Researcher: The target is DNA topoisomerase IV from Gilvibacter, possibly a single domain: MPYQTQISKLFFGLLAFAAISCKEQPKTCESFHQGIFEINRPADDYAVRIERKDSLQIETNLNTGVVTKAIVRWDNICNYQLEYIESTSEHAVNLIGKVLIVRIVSISGDSYTYEAVLRGTQTVTKGVITAVD

The starting nanobody, numbered sequentially like the target, is: EVQLVESGGGLVQPGGSLRLSCAASGFTFSEYDMSWVRQAPGKGLEWVATIYAKIPIVDYVDSVKGRFTISRDNAKKSLYLQMNSLRAEDTAVYYCAKRDSKSNGFGSRGQGTLVTVSS

Predicted complex (target, then binder):
Amino acid sequence: MPYQTQISKLFFGLLAFAAISCKEQPKTCESFHQGIFEINRPADDYAVRIERKDSLQIETNLNTGVVTKAIVRWDNICNYQLEYIESTSEHAVNLIGKVLIVRIVSISGDSYTYEAVLRGTQTVTKGVITAVD
Amino acid sequence: EVQLVESGGGLVQPGGSLRLSCAASGFTFSEYDMSWVRQAPGKGLEWVATIYAKIPIVDYVDSVKGRFTISRDNAKKSLYLQMNSLRAEDTAVYYCAKRDSKSNGFGSRGQGTLVTVSS
């Protein structure tokens, strides 16, 4: 066998092992800037699937099927705002134009813990959001 | 046709607890933000707490933060207020309120339930 053929076989094997190792890197706040997520807050009877892509977040209530859209703006890698712009619920007029201010406070596996406040109020609400894709 | 029926009020000593309930009918409960408001003797209505239908947010007046917890059960069409560490100044008639979809004011509310905190 030519020398190049033996080197190519060994090199391919080493690349395969390296590719497997890269899959286990820890998540950072940036890992949550895009994707599909879920929130489940039983005390608030709130269960929502979230699609976050570019500057748009689409929220689907898992119990009612109501769809609500918000503009996502990242103030930095771990802090973002949601401005609600439309909903399929005719009863959501009081939501439109409201802004949630959200801070990612910790990350565990595919989940992050957030603190959120509705702009103009002072109560901080904590919860967990989980990536589901 | 909207009906809101509050219950769970009573006489309790300072430091005690009460759980208020509100049974709702005549509207799609899960679609509406819901609030507790209260009226102390000789005073106007004071907002106490709101739970939002479409965002994972609750909010409280400062005087009750850390002591009161608002919650809802959409399947039972019920709103709740857990009141802990009660104080004399919490004495009031408490009303469950459906937020008006076209305004930020207090919409329909029930007859109220009286909470008296007295030693």

Modeller: All structures and binding effects here are computed predictions, not measurements.

Researcher: What does the binder edit Pro56 to Ala, in CDR2, do?

Modeller: It is predicted to bind far worse. The proline rests against target Tyr46, and with alanine the binder has no reliable placement. The ring may both cover that aromatic side chain and hold the loop in shape.

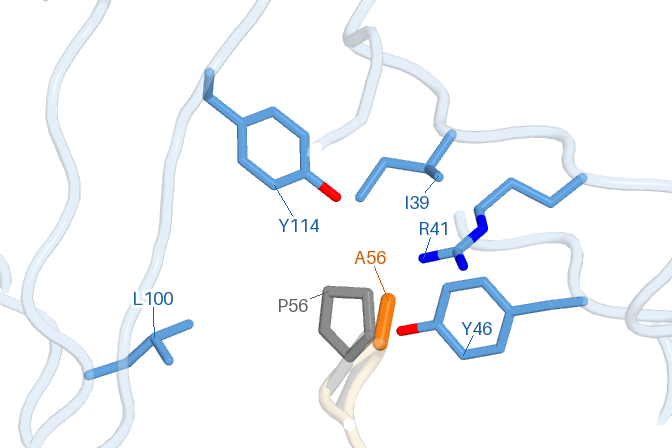
Pro56 to Ala near target Tyr46 and Tyr114, with the old side chain gray, the new one orange and target residues blue. Here and below, any dashes link polar atoms that lie close in one sampled model; the discussion ignores those that don't recur across predictions.

Researcher: And Ser30 to Thr in CDR1, with Val58 to Glu in CDR2?

Modeller: A large predicted loss. Ser30 grazes target Thr64, and Val58 grazes target Asp44, Thr123 and Thr125. The variant's pose is uncertain. Glutamate might repel Asp44, but neither edit is isolated.

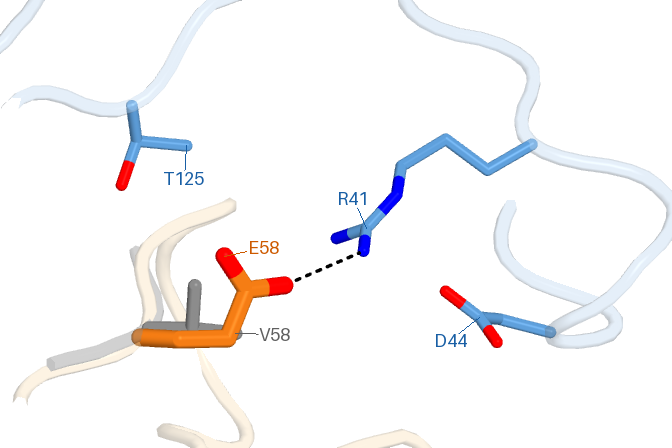
Val58 to Glu near target Arg41, Asp44 and Thr125.

Researcher: What about Ile55 to Tyr, in CDR2?

Modeller: Predicted binding is far worse. Ile55 nestles among target Tyr84, Leu95, Leu100 and Leu118, whereas tyrosine yields no dependable complex. That hydrophobic patch probably suits a compact aliphatic group better than a long ring with a polar tip.

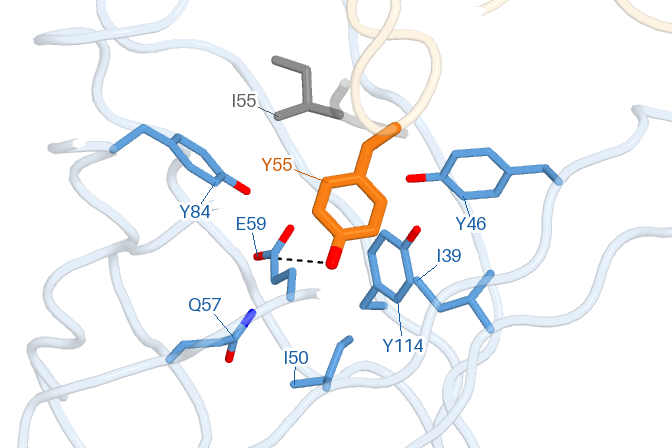
Ile55 to Tyr near target Tyr46, Glu59 and Tyr84.

Researcher: How does Pro56 to Arg fare?

Modeller: It brings a large predicted loss. The proline's contact with target Tyr46 has no trustworthy replacement, since the pose is unsettled. As with alanine, losing the rigid ring may be the cause.

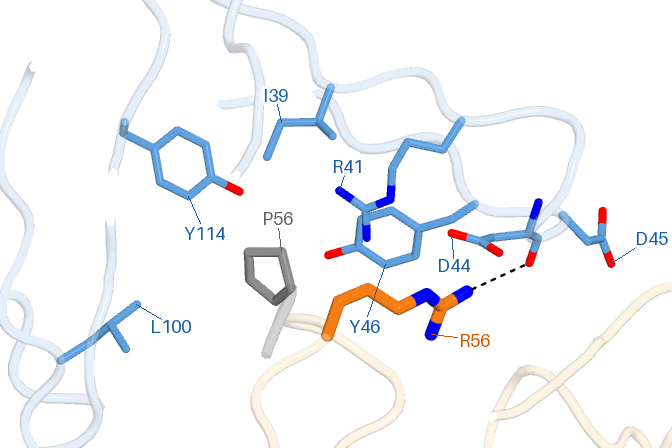
Pro56 to Arg near target Arg41, Asp44 and Tyr46.

Researcher: Take Tyr32 to Leu in CDR1, with Ala53 to Met in CDR2.

Modeller: The pair is predicted to bind far worse. Tyr32 lies against target His91 and hydrogen-bonds to it, while Ala53 just reaches target Tyr46. The variant cannot be placed reliably. Losing the aromatic ring or crowding Tyr46 could each be responsible.

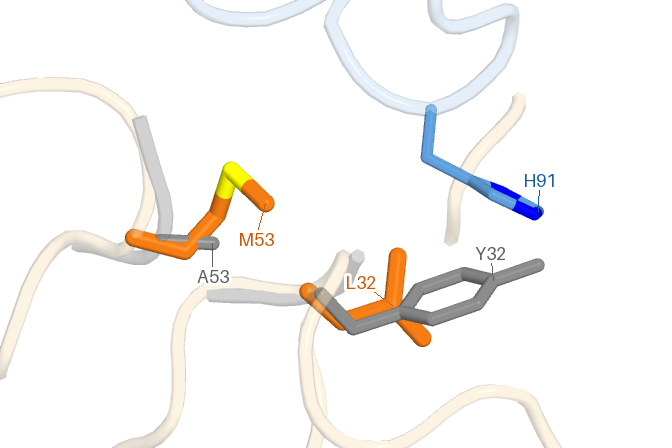
Tyr32 to Leu and Ala53 to Met, with target His91.

Researcher: And Val58 to Ile, with Asp100 to Pro in CDR3?

Modeller: That is a predicted loss. Ile58 makes a backbone hydrogen bond to target Thr125, which valine only brushes, and Pro100 retains the backbone bond to target Asn94. These contacts don't explain the result.

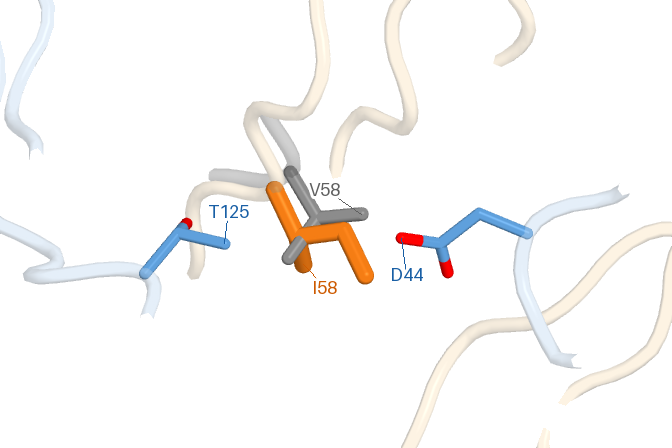
Val58 to Ile near target Asp44 and Thr125.

Researcher: What happens with Glu31 to Gln, in CDR1?

Modeller: It is predicted to bind much worse. Glu31 hydrogen-bonds to target Ser89 and leans on target His91, while glutamine leaves the pose in doubt. Their shapes are similar, suggesting that the carboxylate matters, perhaps as a stronger hydrogen-bond acceptor.

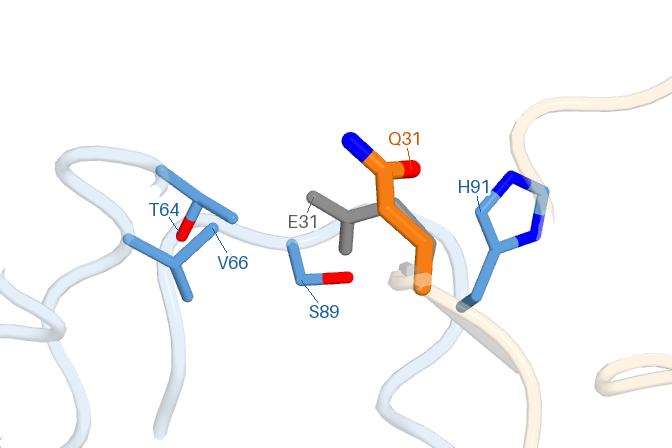
Glu31 to Gln near target Ser89 and His91.

Researcher: And Ser103 to Gly, in CDR3?

Modeller: Predicted binding is about the same. Ser103 has a backbone hydrogen bond to target Asn94, and glycine makes no lasting contact, so that bond appears dispensable.

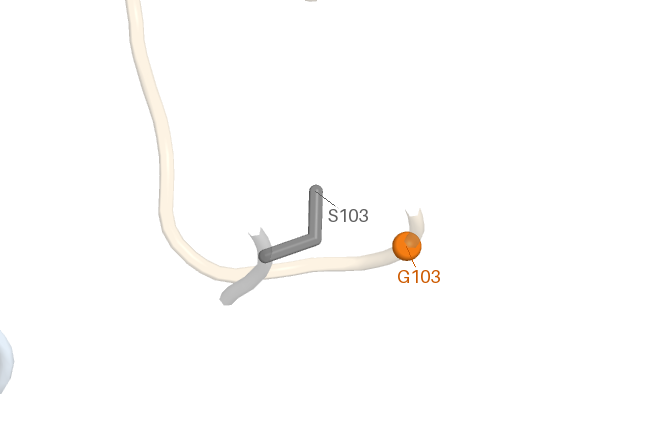
Ser103 to Gly, with the old binder laid onto the new pose and no target residue close enough to draw.

Researcher: What about its neighbour, Asn104 to Thr?

Modeller: There is little predicted change, and the starting design remains the template. A faint contact with target Asn94 disappears, while binder Ser101 gains a backbone hydrogen bond to that residue, possibly compensating.

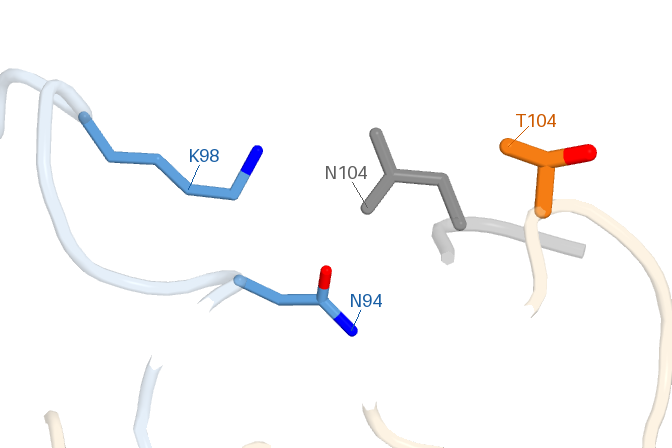
Asn104 to Thr near target Asn94 and Lys98.

Researcher: How about Pro56 to Trp with Ile57 to Gln, both in CDR2?

Modeller: This variant is predicted to bind worse. In the template, Pro56 meets target Tyr46 and Ile57 meets target Leu100 and Ala116; the new contacts are uncertain. Removing proline and putting an amide on a nonpolar surface are both plausible costs.

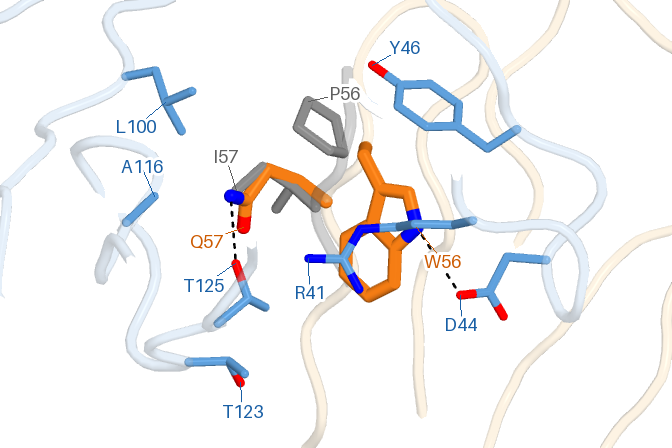
Pro56 to Trp and Ile57 to Gln near target Tyr46, Leu100 and Ala116.

Researcher: What does Tyr32 to Phe do?

Modeller: It gives a predicted gain and becomes the template. The ring still lies against target His91, though the hydrogen bond is gone. Ring contact seems to be what counts, and the hydroxyl may not repay the cost of shedding its water.

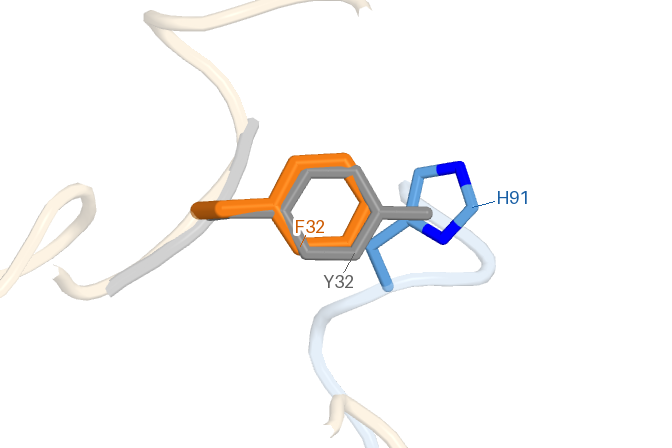
Tyr32 to Phe beside target His91.

Researcher: And Asp33 to Asn in CDR1, with Lys102 to His in CDR3?

Modeller: Together they are predicted to bind better, and both join the template. Neither old residue holds a steady contact. Now Asn33 brushes target Asn94, and His102 sits against target Val93. A ring may cover valine better than a flexible lysine does, but either edit could supply the gain.

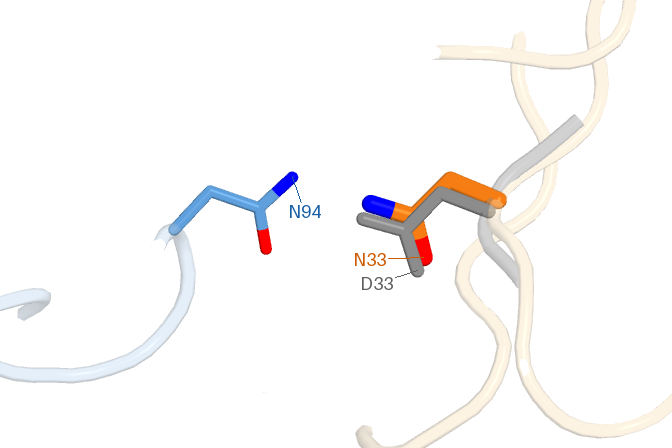
Asp33 to Asn beside target Asn94.

Researcher: What about Lys54 to Phe, in CDR2?

Modeller: A predicted gain, carried into the template. Lysine contacts target Ser89 and Ala92; phenylalanine keeps both and adds target Val66 and His91. Its broad nonpolar face probably covers this surface more fully. Binder His102 also gains a backbone hydrogen bond to target Asn94.

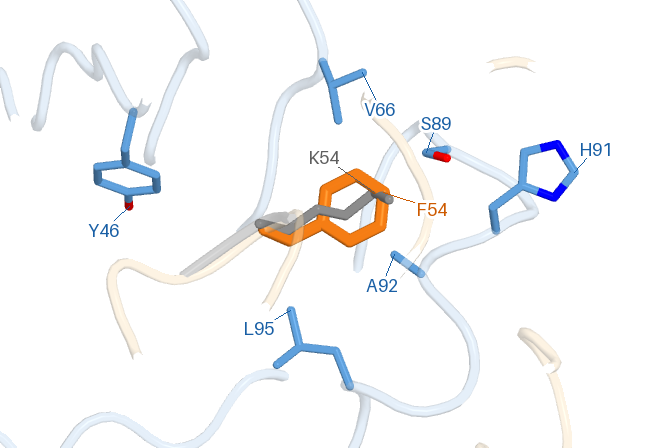
Lys54 to Phe near target Val66, Ser89, His91 and Ala92.

Researcher: How does Ile57 to Val fare?

Modeller: Predicted binding hardly moves, so isoleucine stays. Valine trades target Leu100, Ala116 and Val117 for target Thr125, and binder His102 loses its backbone bond to target Asn94. The position seems to tolerate either branched hydrophobic residue.

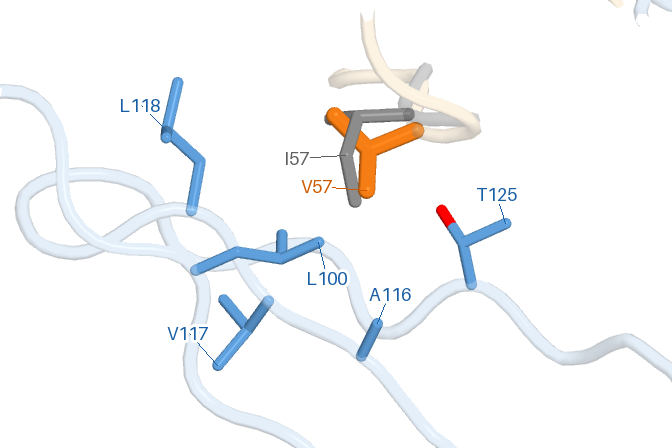
Ile57 to Val near target Leu100, Ala116, Val117 and Thr125.

Researcher: And Asp59 to Ala, in CDR2?

Modeller: It is predicted to bind worse. Asp59 touches target Thr121 and hydrogen-bonds to both the backbone and side chain of target Thr123. Alanine only skims Thr123, and its methyl cannot accept those bonds, which likely explains the loss. Binder His102 also loses its bond to target Asn94.

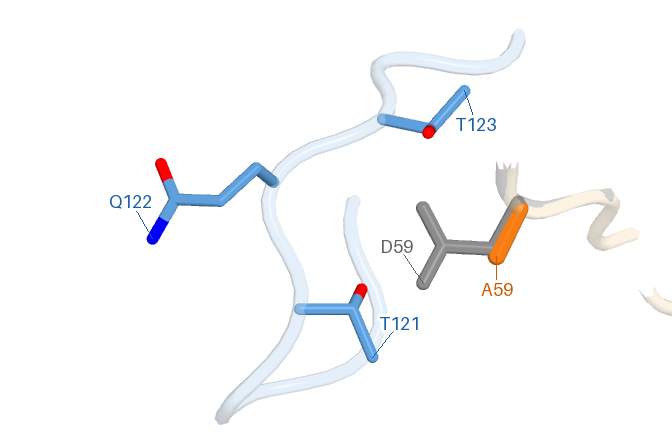
Asp59 to Ala near target Thr121, Gln122 and Thr123.

Researcher: Take Phe54 to Gln, with Ser101 to Asn in CDR3.

Modeller: The predicted loss is large. Phenylalanine's close fit gives way to glancing contacts, including target Ser89, Ala92 and Leu95. Ser101 rests on target His91 and bonds backbone to backbone with target Asn94, whereas Asn101 bonds to the His91 backbone. In the binder's framework, Arg72 loses its contacts with target Ala43 and Asp44, and Asn74 its bond to the target Asp45 backbone. The binder may shift as a whole, though neither edit can be singled out.

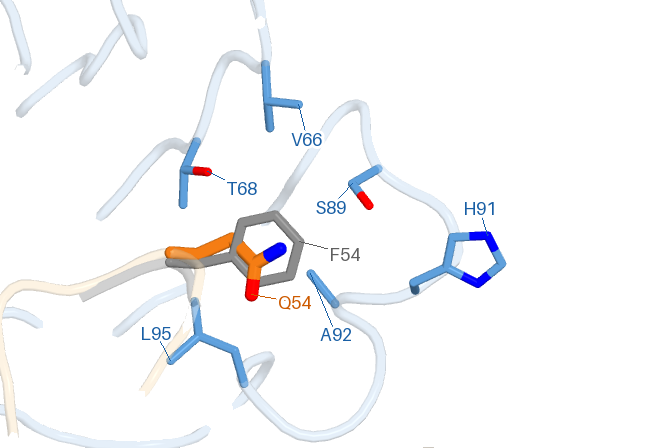
Phe54 to Gln near target Val66, Ser89, His91 and Ala92.

Researcher: What does Val58 to Thr do?

Modeller: Predicted binding is essentially unchanged, and valine stays. Both residues make a backbone hydrogen bond to target Thr125, which a neutral side chain of similar shape presumably leaves undisturbed.

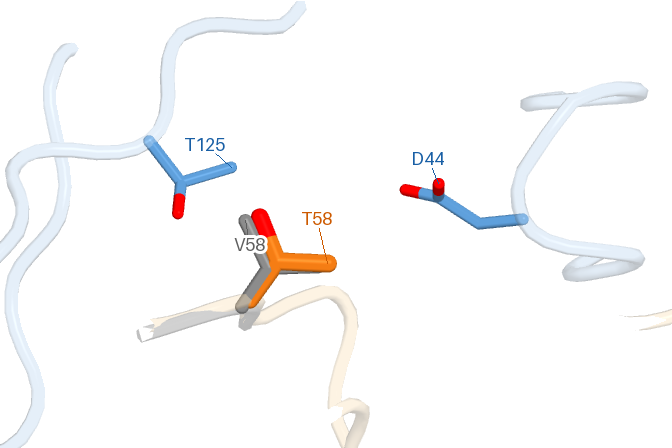
Val58 to Thr near target Asp44 and Thr125.

Researcher: Which design is best overall?

Modeller: The one carrying Tyr32 to Phe, Asp33 to Asn, Lys54 to Phe and Lys102 to His. It is predicted to bind far better than the start, with a confidently modelled interface: EVQLVESGGGLVQPGGSLRLSCAASGFTFSEFNMSWVRQAPGKGLEWVATIYAFIPIVDYVDSVKGRFTISRDNAKKSLYLQMNSLRAEDTAVYYCAKRDSHSNGFGSRGQGTLVTVSS

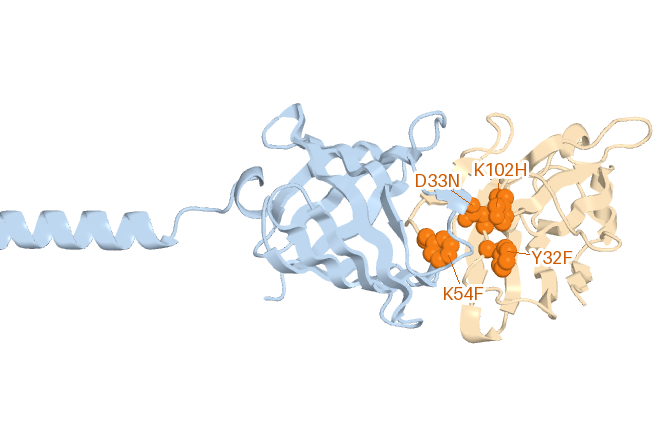
The final complex, with the target pale blue, the binder pale orange and side chains that differ from the start as orange spheres.

Researcher: What does this target want from a binder?

Modeller: The predictions favor a largely hydrophobic CDR2: Phe54 against target Val66, His91 and Ala92, Ile55 among target Tyr84, Leu95 and Leu118, Pro56 on target Tyr46, and isoleucine or valine at 57. Beside these, Asp59 supplies hydrogen bonds to target Thr123.

In CDR1 they favor glutamate at 31 for target Ser89 and phenylalanine at 32 for target His91. Asn33 and His102 are favored as a pair, with binder Ser101 and His102 holding target Asn94 through backbone bonds. The framework also meets target Ala43 to Asp45, while binder positions 103 and 104 show some tolerance.

They argue against replacing Pro56, putting tyrosine at 55, or removing the carboxylates at 31 and 59. Leucine at 32, glutamine at 54 or 57 and glutamate at 58 also warrant caution, though each appears only alongside another edit.